The target is Prp, a ribosomal processing cysteine protease from Catonella, possibly represented here by a single domain. The site lies near the end of its chain, where a helix leads through a loop into a strand, and it also takes in the neighbouring start of the chain.

Target sequence: MIKVVVSVDKNGDYKSIEFSGHALFADYGNDIVCAAVSILALNTLNSIEALCGDEFNAIDNAAKGYLKAEFKGKLSEKADLLMKSLMLGLDGISHEYGKKFITILRQEV

The binder is an antibody Fv with a heavy chain (HC) and a light chain (LC), each numbered sequentially rather than by an antibody scheme.

Starting design: VH: EVQLVESGGGLVQPGRSLRLSCTTSGFTFSDYDISWFRQAPGKGLEWVGFIVIKKKGGTAEYAAFVKGRFTISRDDSRSIAYLQMTSLKPEDTAVYYCSRSPHLRTEFDYWGQGTLVTVSS VL: DILMTQTPLSLSVTPGQPASISCKSSQSLVDSKGNTNLYWYLQKPGQSPQLLIYEVSKRASGVPERFSGSGSGTDFTLKIRRVEAEDVGVYYCMQDLLLPYTFGQGTKVEIK

Co-folded model of the target and the binder:
Amino acid sequence: MIKVVVSVDKNGDYKSIEFSGHALFADYGNDIVCAAVSILALNTLNSIEALCGDEFNAIDNAAKGYLKAEFKGKLSEKADLLMKSLMLGLDGISHEYGKKFITILRQEV
Amino acid sequence: EVQLVESGGGLVQPGRSLRLSCTTSGFTFSDYDISWFRQAPGKGLEWVGFIVIKKKGGTAEYAAFVKGRFTISRDDSRSIAYLQMTSLKPEDTAVYYCSRSPHLRTEFDYWGQGTLVTVSS
Amino acid sequence: DILMTQTPLSLSVTPGQPASISCKSSQSLVDSKGNTNLYWYLQKPGQSPQLLIYEVSKRASGVPERFSGSGSGTDFTLKIRRVEAEDVGVYYCMQDLLLPYTFGQGTKVEIK
Repeated sequence: MIKVVVSVDKNGDYKSIEFSGHALFADYGNDIVCAAVSILALNTLNSIEALCGDEFNAIDNAAKGYLKAEFKGKLSEKADLLMKSLMLGLDGISHEYGKKFITILRQEV
Repeated sequence: EVQLVESGGGLVQPGRSLRLSCTTSGFTFSDYDISWFRQAPGKGLEWVGFIVIKKKGGTAEYAAFVKGRFTISRDDSRSIAYLQMTSLKPEDTAVYYCSRSPHLRTEFDYWGQGTLVTVSS
Repeated sequence: DILMTQTPLSLSVTPGQPASISCKSSQSLVDSKGNTNLYWYLQKPGQSPQLLIYEVSKRASGVPERFSGSGSGTDFTLKIRRVEAEDVGVYYCMQDLLLPYTFGQGTKVEIK
């Protein structure tokens, strides 16, 4: 099962996103859900860095299927849109495959 | 009527293997995920693992303490789920239950009667 | 793992009197959609578990109205308005927010 924890402040601004799952970001074999989440997460974070220029700390351990991004300030309008797009995609995977595959948690910080 | 019946329990020595069966009837087996639970004598309930419907890949998940030793499988043509247990330890002694849930939900609404596995020298 | 803690572990009740069982989780059971992932099961003597309550407060099919669930976040309660002889057994809370699915230790309800 994949666990996603998204942290937002009182204004709804994204502060961090954390992914964990045994096969996530590594050897997911024929696990379609792990593949879909990995591509969405990596493409979104790479796009924020390369296309928006926003800075974040990344903590990863591909062998354990772990990635966390901690944003260093309020996201630009473009980066915020990319995060909203990521959450839309993750919600779609959760709806199609169910909580036996993926659970999404929202935290206020 | 919805039924699940576990079988294959018994007395085994540590390090040996057993395969449990969950034989089902009265519902469309291919629409349901199958979960295994256990209950050590005088103790509470513990989740062992599940297998999802084949339409969603037929994949299994396991509790950390049994991962690597147990394998869950399903035969939709016979409406049977299996729990293959290997490298059994005395702490695996329990009544084993199977239960069903709709794939998108985790209401374990019907359970089998259980089958006792005793692991002892 | 999400720890589920039940109190009391044992309860003796006079027939016709109310019973109340508490379940506390080590973290919130609320998902990003606002659903709360808490369930109650009853295991009668010599029987397998049966579903009583799902999603905190929703009674499963055939469960009498004397059973009610409530709570939010990390604190949950199962109440039996008037305990009957058939209500004896062990009550378990369970969470399905995260794997592994975990149960409380159980609360044994007896008639005195």

The structures and binding effects described here may be plausible, but they are computed, not measured.

At the start, HC D33, F50, V52 and CDR-H3 surround K100 in the target's loop, while HC K56 pairs with target E96. LC N37 and D96 meet target K99, and other CDR-L1 and CDR-L3 residues lie along the target's strands.

The first design changes S to D at HC position 101, in CDR-H3. The model's output is improved binding to the target. The serine's hydrogen bond to target K100 becomes a salt bridge. The lysine loses its hydrogen bonds to the backbone of HC P102 and R105 and its packing against HC T106, but a second carboxylate beside its positive charge, joining HC D33, seems to outweigh those losses. The edit is kept, making this the best design so far.

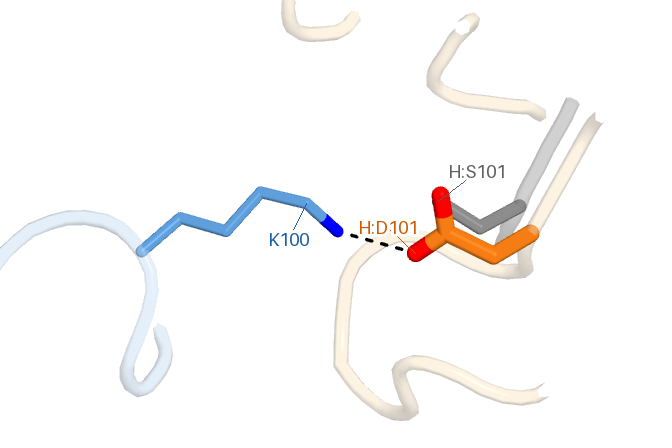
S to D at HC position 101 beside target K100, with the old side chain in gray, the new one in orange and the target in blue. Throughout, dashed lines are the polar contacts of just the one model drawn; the text goes by what most predictions agree on, which may be fewer bonds.

The next design combines D to N at HC position 33, in CDR-H1, with Y to F at LC position 101, in CDR-L3. Predicted binding is much lower. HC D33 packs against target K100 and forms a salt bridge with it, whereas LC Y101 only grazes that lysine. The variant cannot be placed reliably on the target, so its contacts are unknown. Losing the charge is the likelier cause, though the missing tyrosine hydroxyl may also matter. Neither edit is kept.

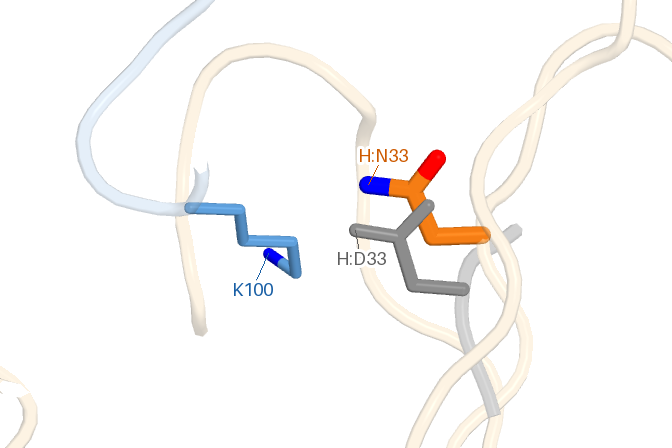
D to N at HC position 33, with target K100.

Another pairing is K to D at LC position 33, in CDR-L1, and L to Q at LC position 99, in CDR-L3. According to the prediction, this makes the binder better at holding the target. The old lysine hardly reaches target helix residues D91, S94 and H95, while the aspartate packs against H95 and hydrogen-bonds to it. The glutamine retains the leucine's packing on target M1 and uses its amide to bond to the backbone of target K100. HC E61 loses its hydrogen bond to the backbone of target M1. Either edit could supply the gain, and both enter the best design so far.

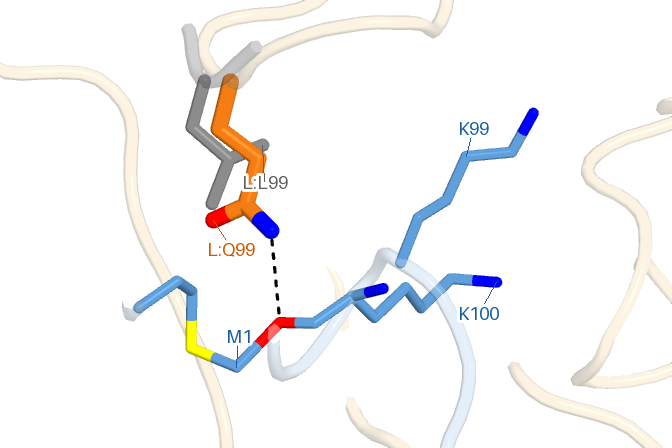
L to Q at LC position 99, with target M1, K99 and K100.

Within CDR-L1, S to H at LC position 32 comes with N to H at LC position 37. The model returns improved binding. LC H32 preserves the serine's packing on target I104 and its hydrogen bonds to that residue's backbone. It gives up contact with target R106, but packs on L105 and hydrogen-bonds to D91. LC H37 keeps the asparagine's hydrogen bond to target K99 and adds packing, while LC D33 stops packing on target H95. Histidine offers both polar atoms and a flat ring, which may suit these partly polar surfaces. The two are carried forward together in the best design so far.

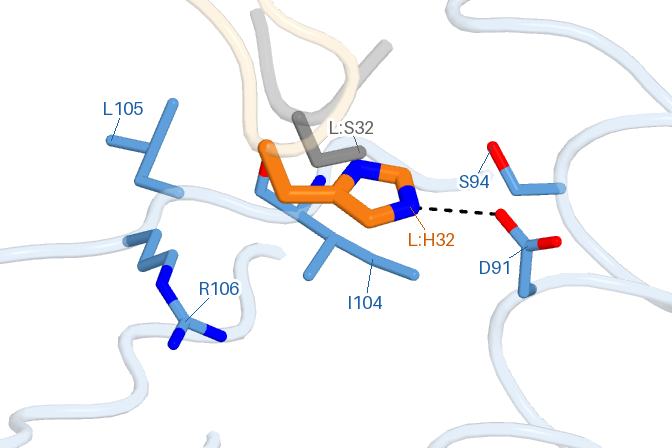
S to H at LC position 32, with target D91, S94, I104, L105 and R106.

For D to Q at LC position 33, computed binding is about steady. The aspartate hydrogen-bonds to target H95 but sits close to the like charge of target D91. Glutamine removes that repulsion and bonds to both. The contacts look more favorable without yielding a clear gain, and they suggest that a negative charge is unnecessary here. The aspartate stays.

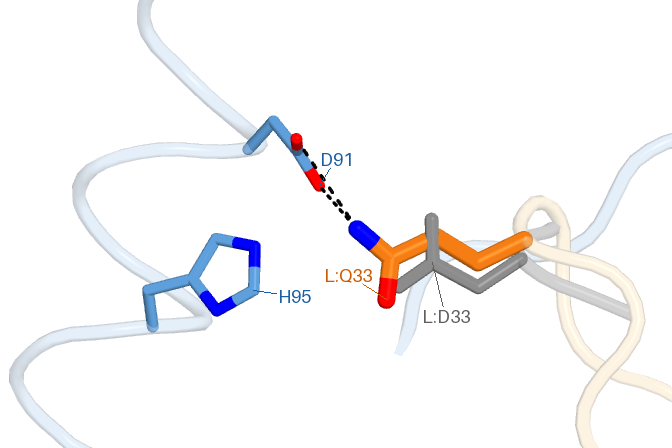
D to Q at LC position 33, with target D91 and H95.

In CDR-L3, L to I at LC position 98 is paired with Y to Q at LC position 101. The prediction makes this binder far worse at holding the target. The leucine packs against target M1, K3 and T103, but the isoleucine only brushes M1, K3 and L105. The glutamine makes no lasting target contact. New packing of HC L104 on target Y97 and a hydrogen bond from the LC D96 backbone to target K99 do not compensate. Branching nearer the backbone may spoil the fit at position 98, or the tyrosine ring may support the binder's own loops. Both edits are dropped.

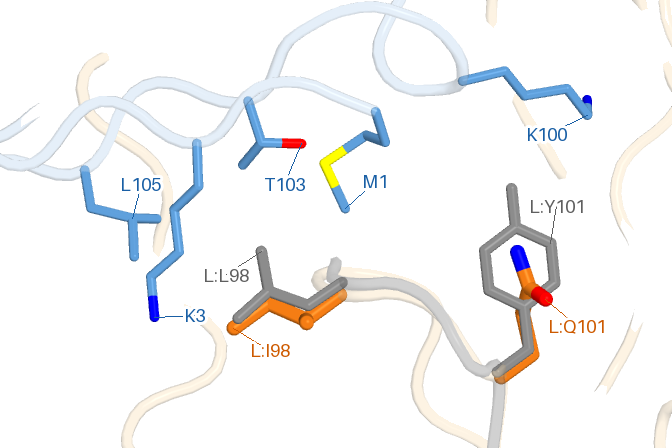
L to I at LC position 98 and Y to Q at LC position 101, with target M1, K3, K100, T103 and L105.

D to N at HC position 33 now appears with D to R at LC position 33. The model's output is severely impaired binding. No dependable pose emerges to show what replaces the HC salt bridge to target K100 or the LC hydrogen bond to target H95. This repeats the large loss seen with HC N33 and a different partner, which strengthens the case for an acid there without proving it. The best design so far is unchanged.

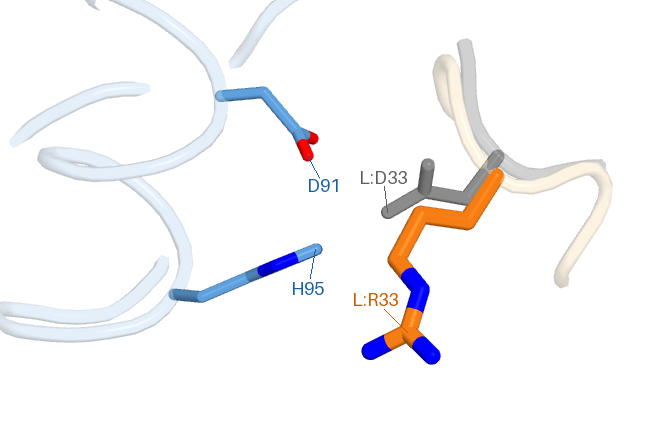
D to R at LC position 33, laid onto the earlier design's pose, with target D91 and H95.

For T to I at HC position 59, in CDR-H2, together with D to N at LC position 33, binding is expected to hold roughly steady. The isoleucine packs on target F101, which the threonine scarcely reaches. The asparagine trades the hydrogen bond to target H95 for one to D91 and removes the like-charge pairing. These reasonable-looking contacts bring no clear net benefit, so neither edit is adopted.

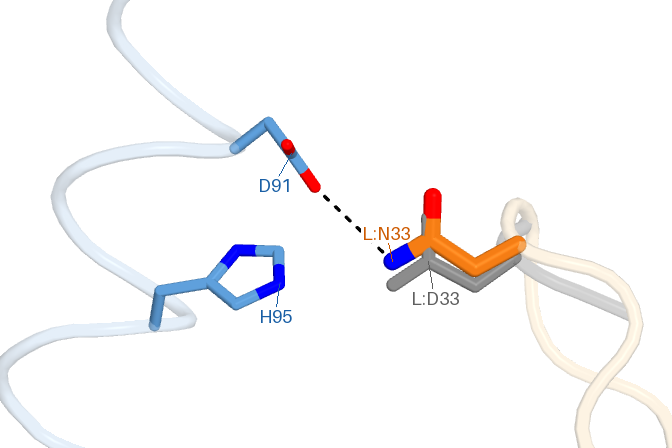
D to N at LC position 33, with target D91 and H95.

Changing D to E at LC position 31, in CDR-L1, is predicted to make the binder worse at holding the target. The aspartate lightly touches target I104 and L105, and the glutamate extends that faint contact to S94 and T103. Meanwhile, LC D33 loses its hydrogen bond to target H95 and its proximity to D91. The longer side chain may therefore shift the loop while gaining no firm contact of its own. The edit is set aside.

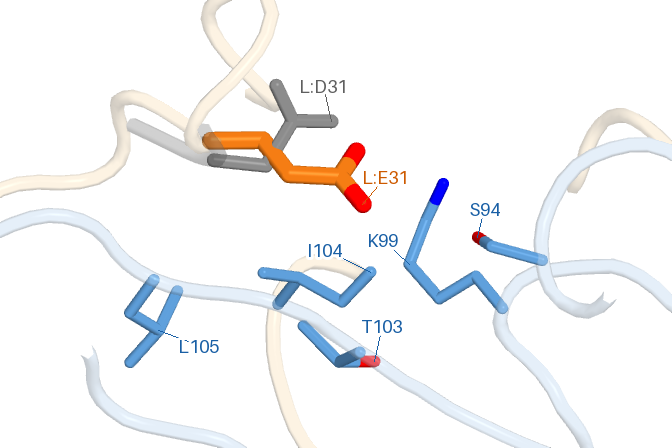
D to E at LC position 31, with target S94, K99, T103, I104 and L105.

With L to F at LC position 97, in CDR-L3, the model reports impaired binding. Both residues pack on target T103 and L105 and hydrogen-bond to T103 through their backbone, so the contacts do not explain the decline. The rigid ring may simply fit less comfortably. Leucine is retained.

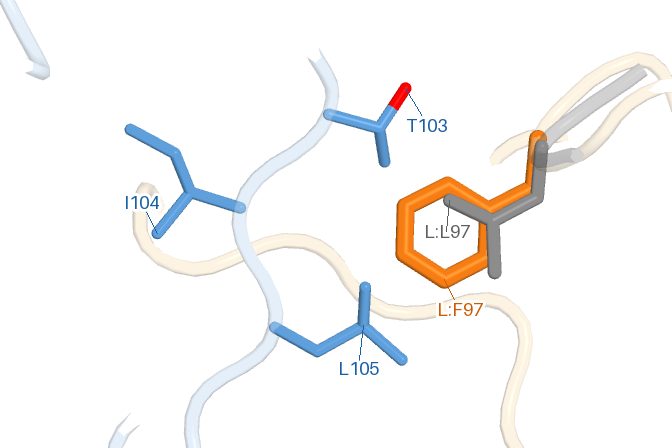
L to F at LC position 97, with target T103, I104 and L105.

For H to S at LC position 32 and Q to L at LC position 99, both returns to starting residues, predicted binding is lower. The serine still holds target I104 and packs on R106 again, but lacks the contacts with D91 and L105. The leucine packs on target M1 but cannot bond to the K100 backbone. Target K99 also changes partners, losing its hydrogen bond to LC H37 and salt bridge to LC D96 while forming salt bridges with LC D31 and D33. HC V52 no longer packs on target K100. The result supports LC H32 and Q99 as a pair, without separating their contributions, and both remain.

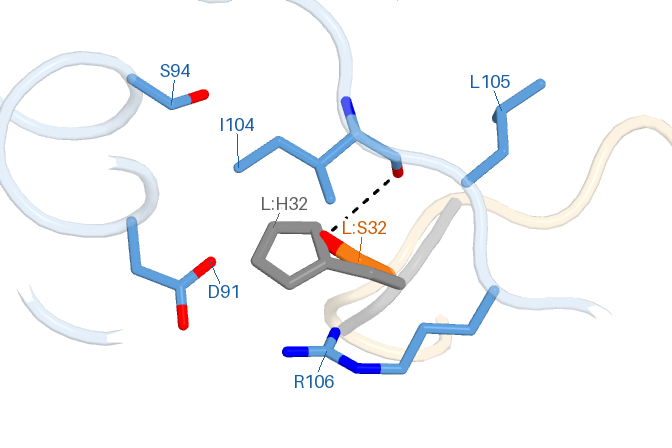
H to S at LC position 32, with target D91, S94, I104, L105 and R106.

F to T at HC position 50, in CDR-H2, is combined with D to G at LC position 31. According to the prediction, the binder becomes much worse at holding the target. The phenylalanine packs against target K100, while the aspartate has only light contact with the target's strand. The variant's pose is too uncertain to interpret. Threonine could leave the lysine's hydrocarbon stem uncovered, and glycine could loosen CDR-L1. Neither is carried forward.

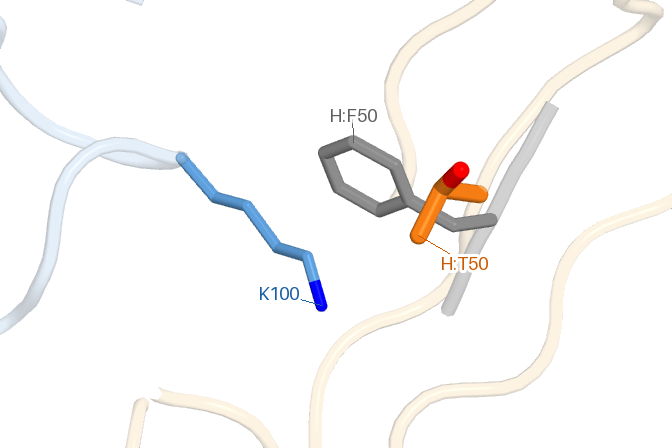
F to T at HC position 50, with target K100.

The model's output for L to W at LC position 98 is greatly impaired binding. Tryptophan still packs on target K3 and T103 and reaches V5 and L105, but leaves M1. Because this edit stands alone, it shows that the prediction is sensitive to this position. Together with the isoleucine design, it suggests that leucine's particular shape matters more than added hydrophobic surface. Leucine stays.

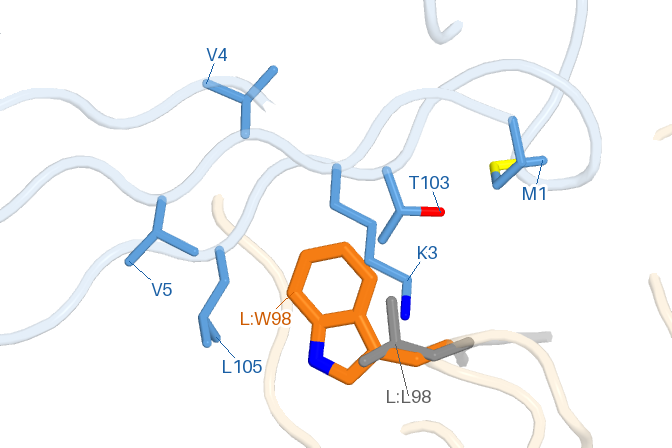
L to W at LC position 98, with target M1, K3, V4, V5, T103 and L105.

For F to R at HC position 50 with H to L at LC position 32, computed binding is far lower. Again the model finds no trustworthy pose. Arginine would put a positive charge where the ring packs on target K100, and leucine could not make the histidine's side-chain hydrogen bond to target D91. Either could be responsible, although both designs that remove HC F50 fare badly. Both edits are discarded.

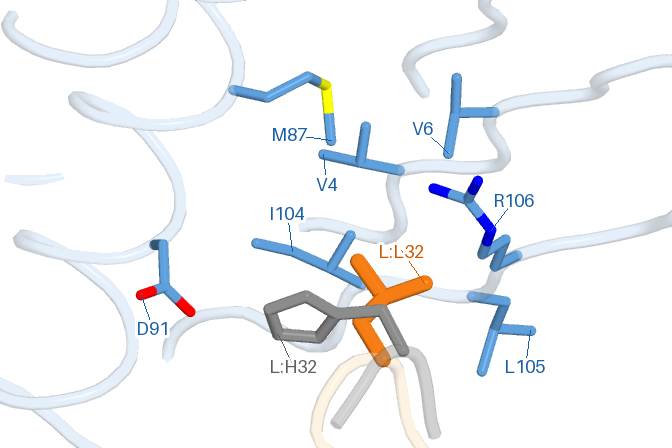
H to L at LC position 32, laid onto the earlier design's pose, with target V4, V6, M87, D91, I104, L105 and R106.

The best design overall carries S to D at HC position 101, along with S to H at position 32, K to D at position 33, N to H at position 37 and L to Q at position 99 of the LC. It is predicted to bind far better than the starting design, and its interface is modelled with confidence.

Final design: VH: EVQLVESGGGLVQPGRSLRLSCTTSGFTFSDYDISWFRQAPGKGLEWVGFIVIKKKGGTAEYAAFVKGRFTISRDDSRSIAYLQMTSLKPEDTAVYYCSRDPHLRTEFDYWGQGTLVTVSS VL: DILMTQTPLSLSVTPGQPASISCKSSQSLVDHDGNTHLYWYLQKPGQSPQLLIYEVSKRASGVPERFSGSGSGTDFTLKIRRVEAEDVGVYYCMQDLLQPYTFGQGTKVEIK

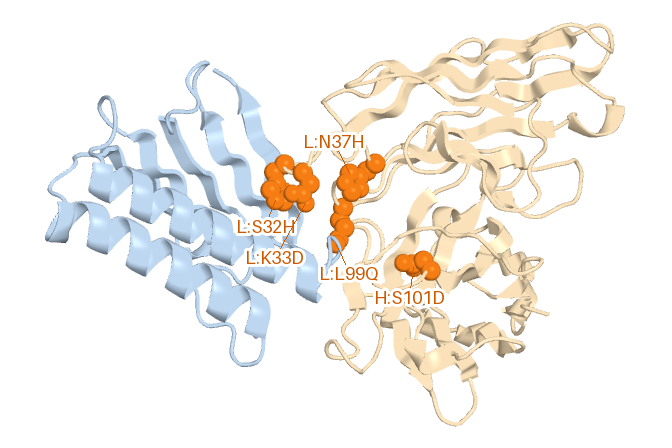
The whole final complex, with the target in pale blue, the binder in pale orange and the side chains that differ from the start as orange spheres.

The predictions favor a binder that encloses the target's two loop lysines. Target K100 is best served by acids at HC positions 33 and 101, with HC F50 and V52 packed against it. Target K99 takes a salt bridge from LC D96 and hydrogen bonds from LC H37 and Y39. Nearby, HC K56 and H103 hold the end of the target's helix and F101, though no design tests them.

Along the target's strands, the predictions favor leucines at LC positions 97 and 98 and the short aspartate at LC position 31. They also favor side chains that both pack and hydrogen-bond, namely LC H32 between target D91 and I104, and LC Q99 between target M1 and the K100 backbone. LC position 33 appears to accept an acid or an amide. The edits to avoid are aromatic replacements for the two leucines, a longer acid at LC position 31 and, on evidence from paired edits only, removal of HC D33, HC F50 or LC Y101.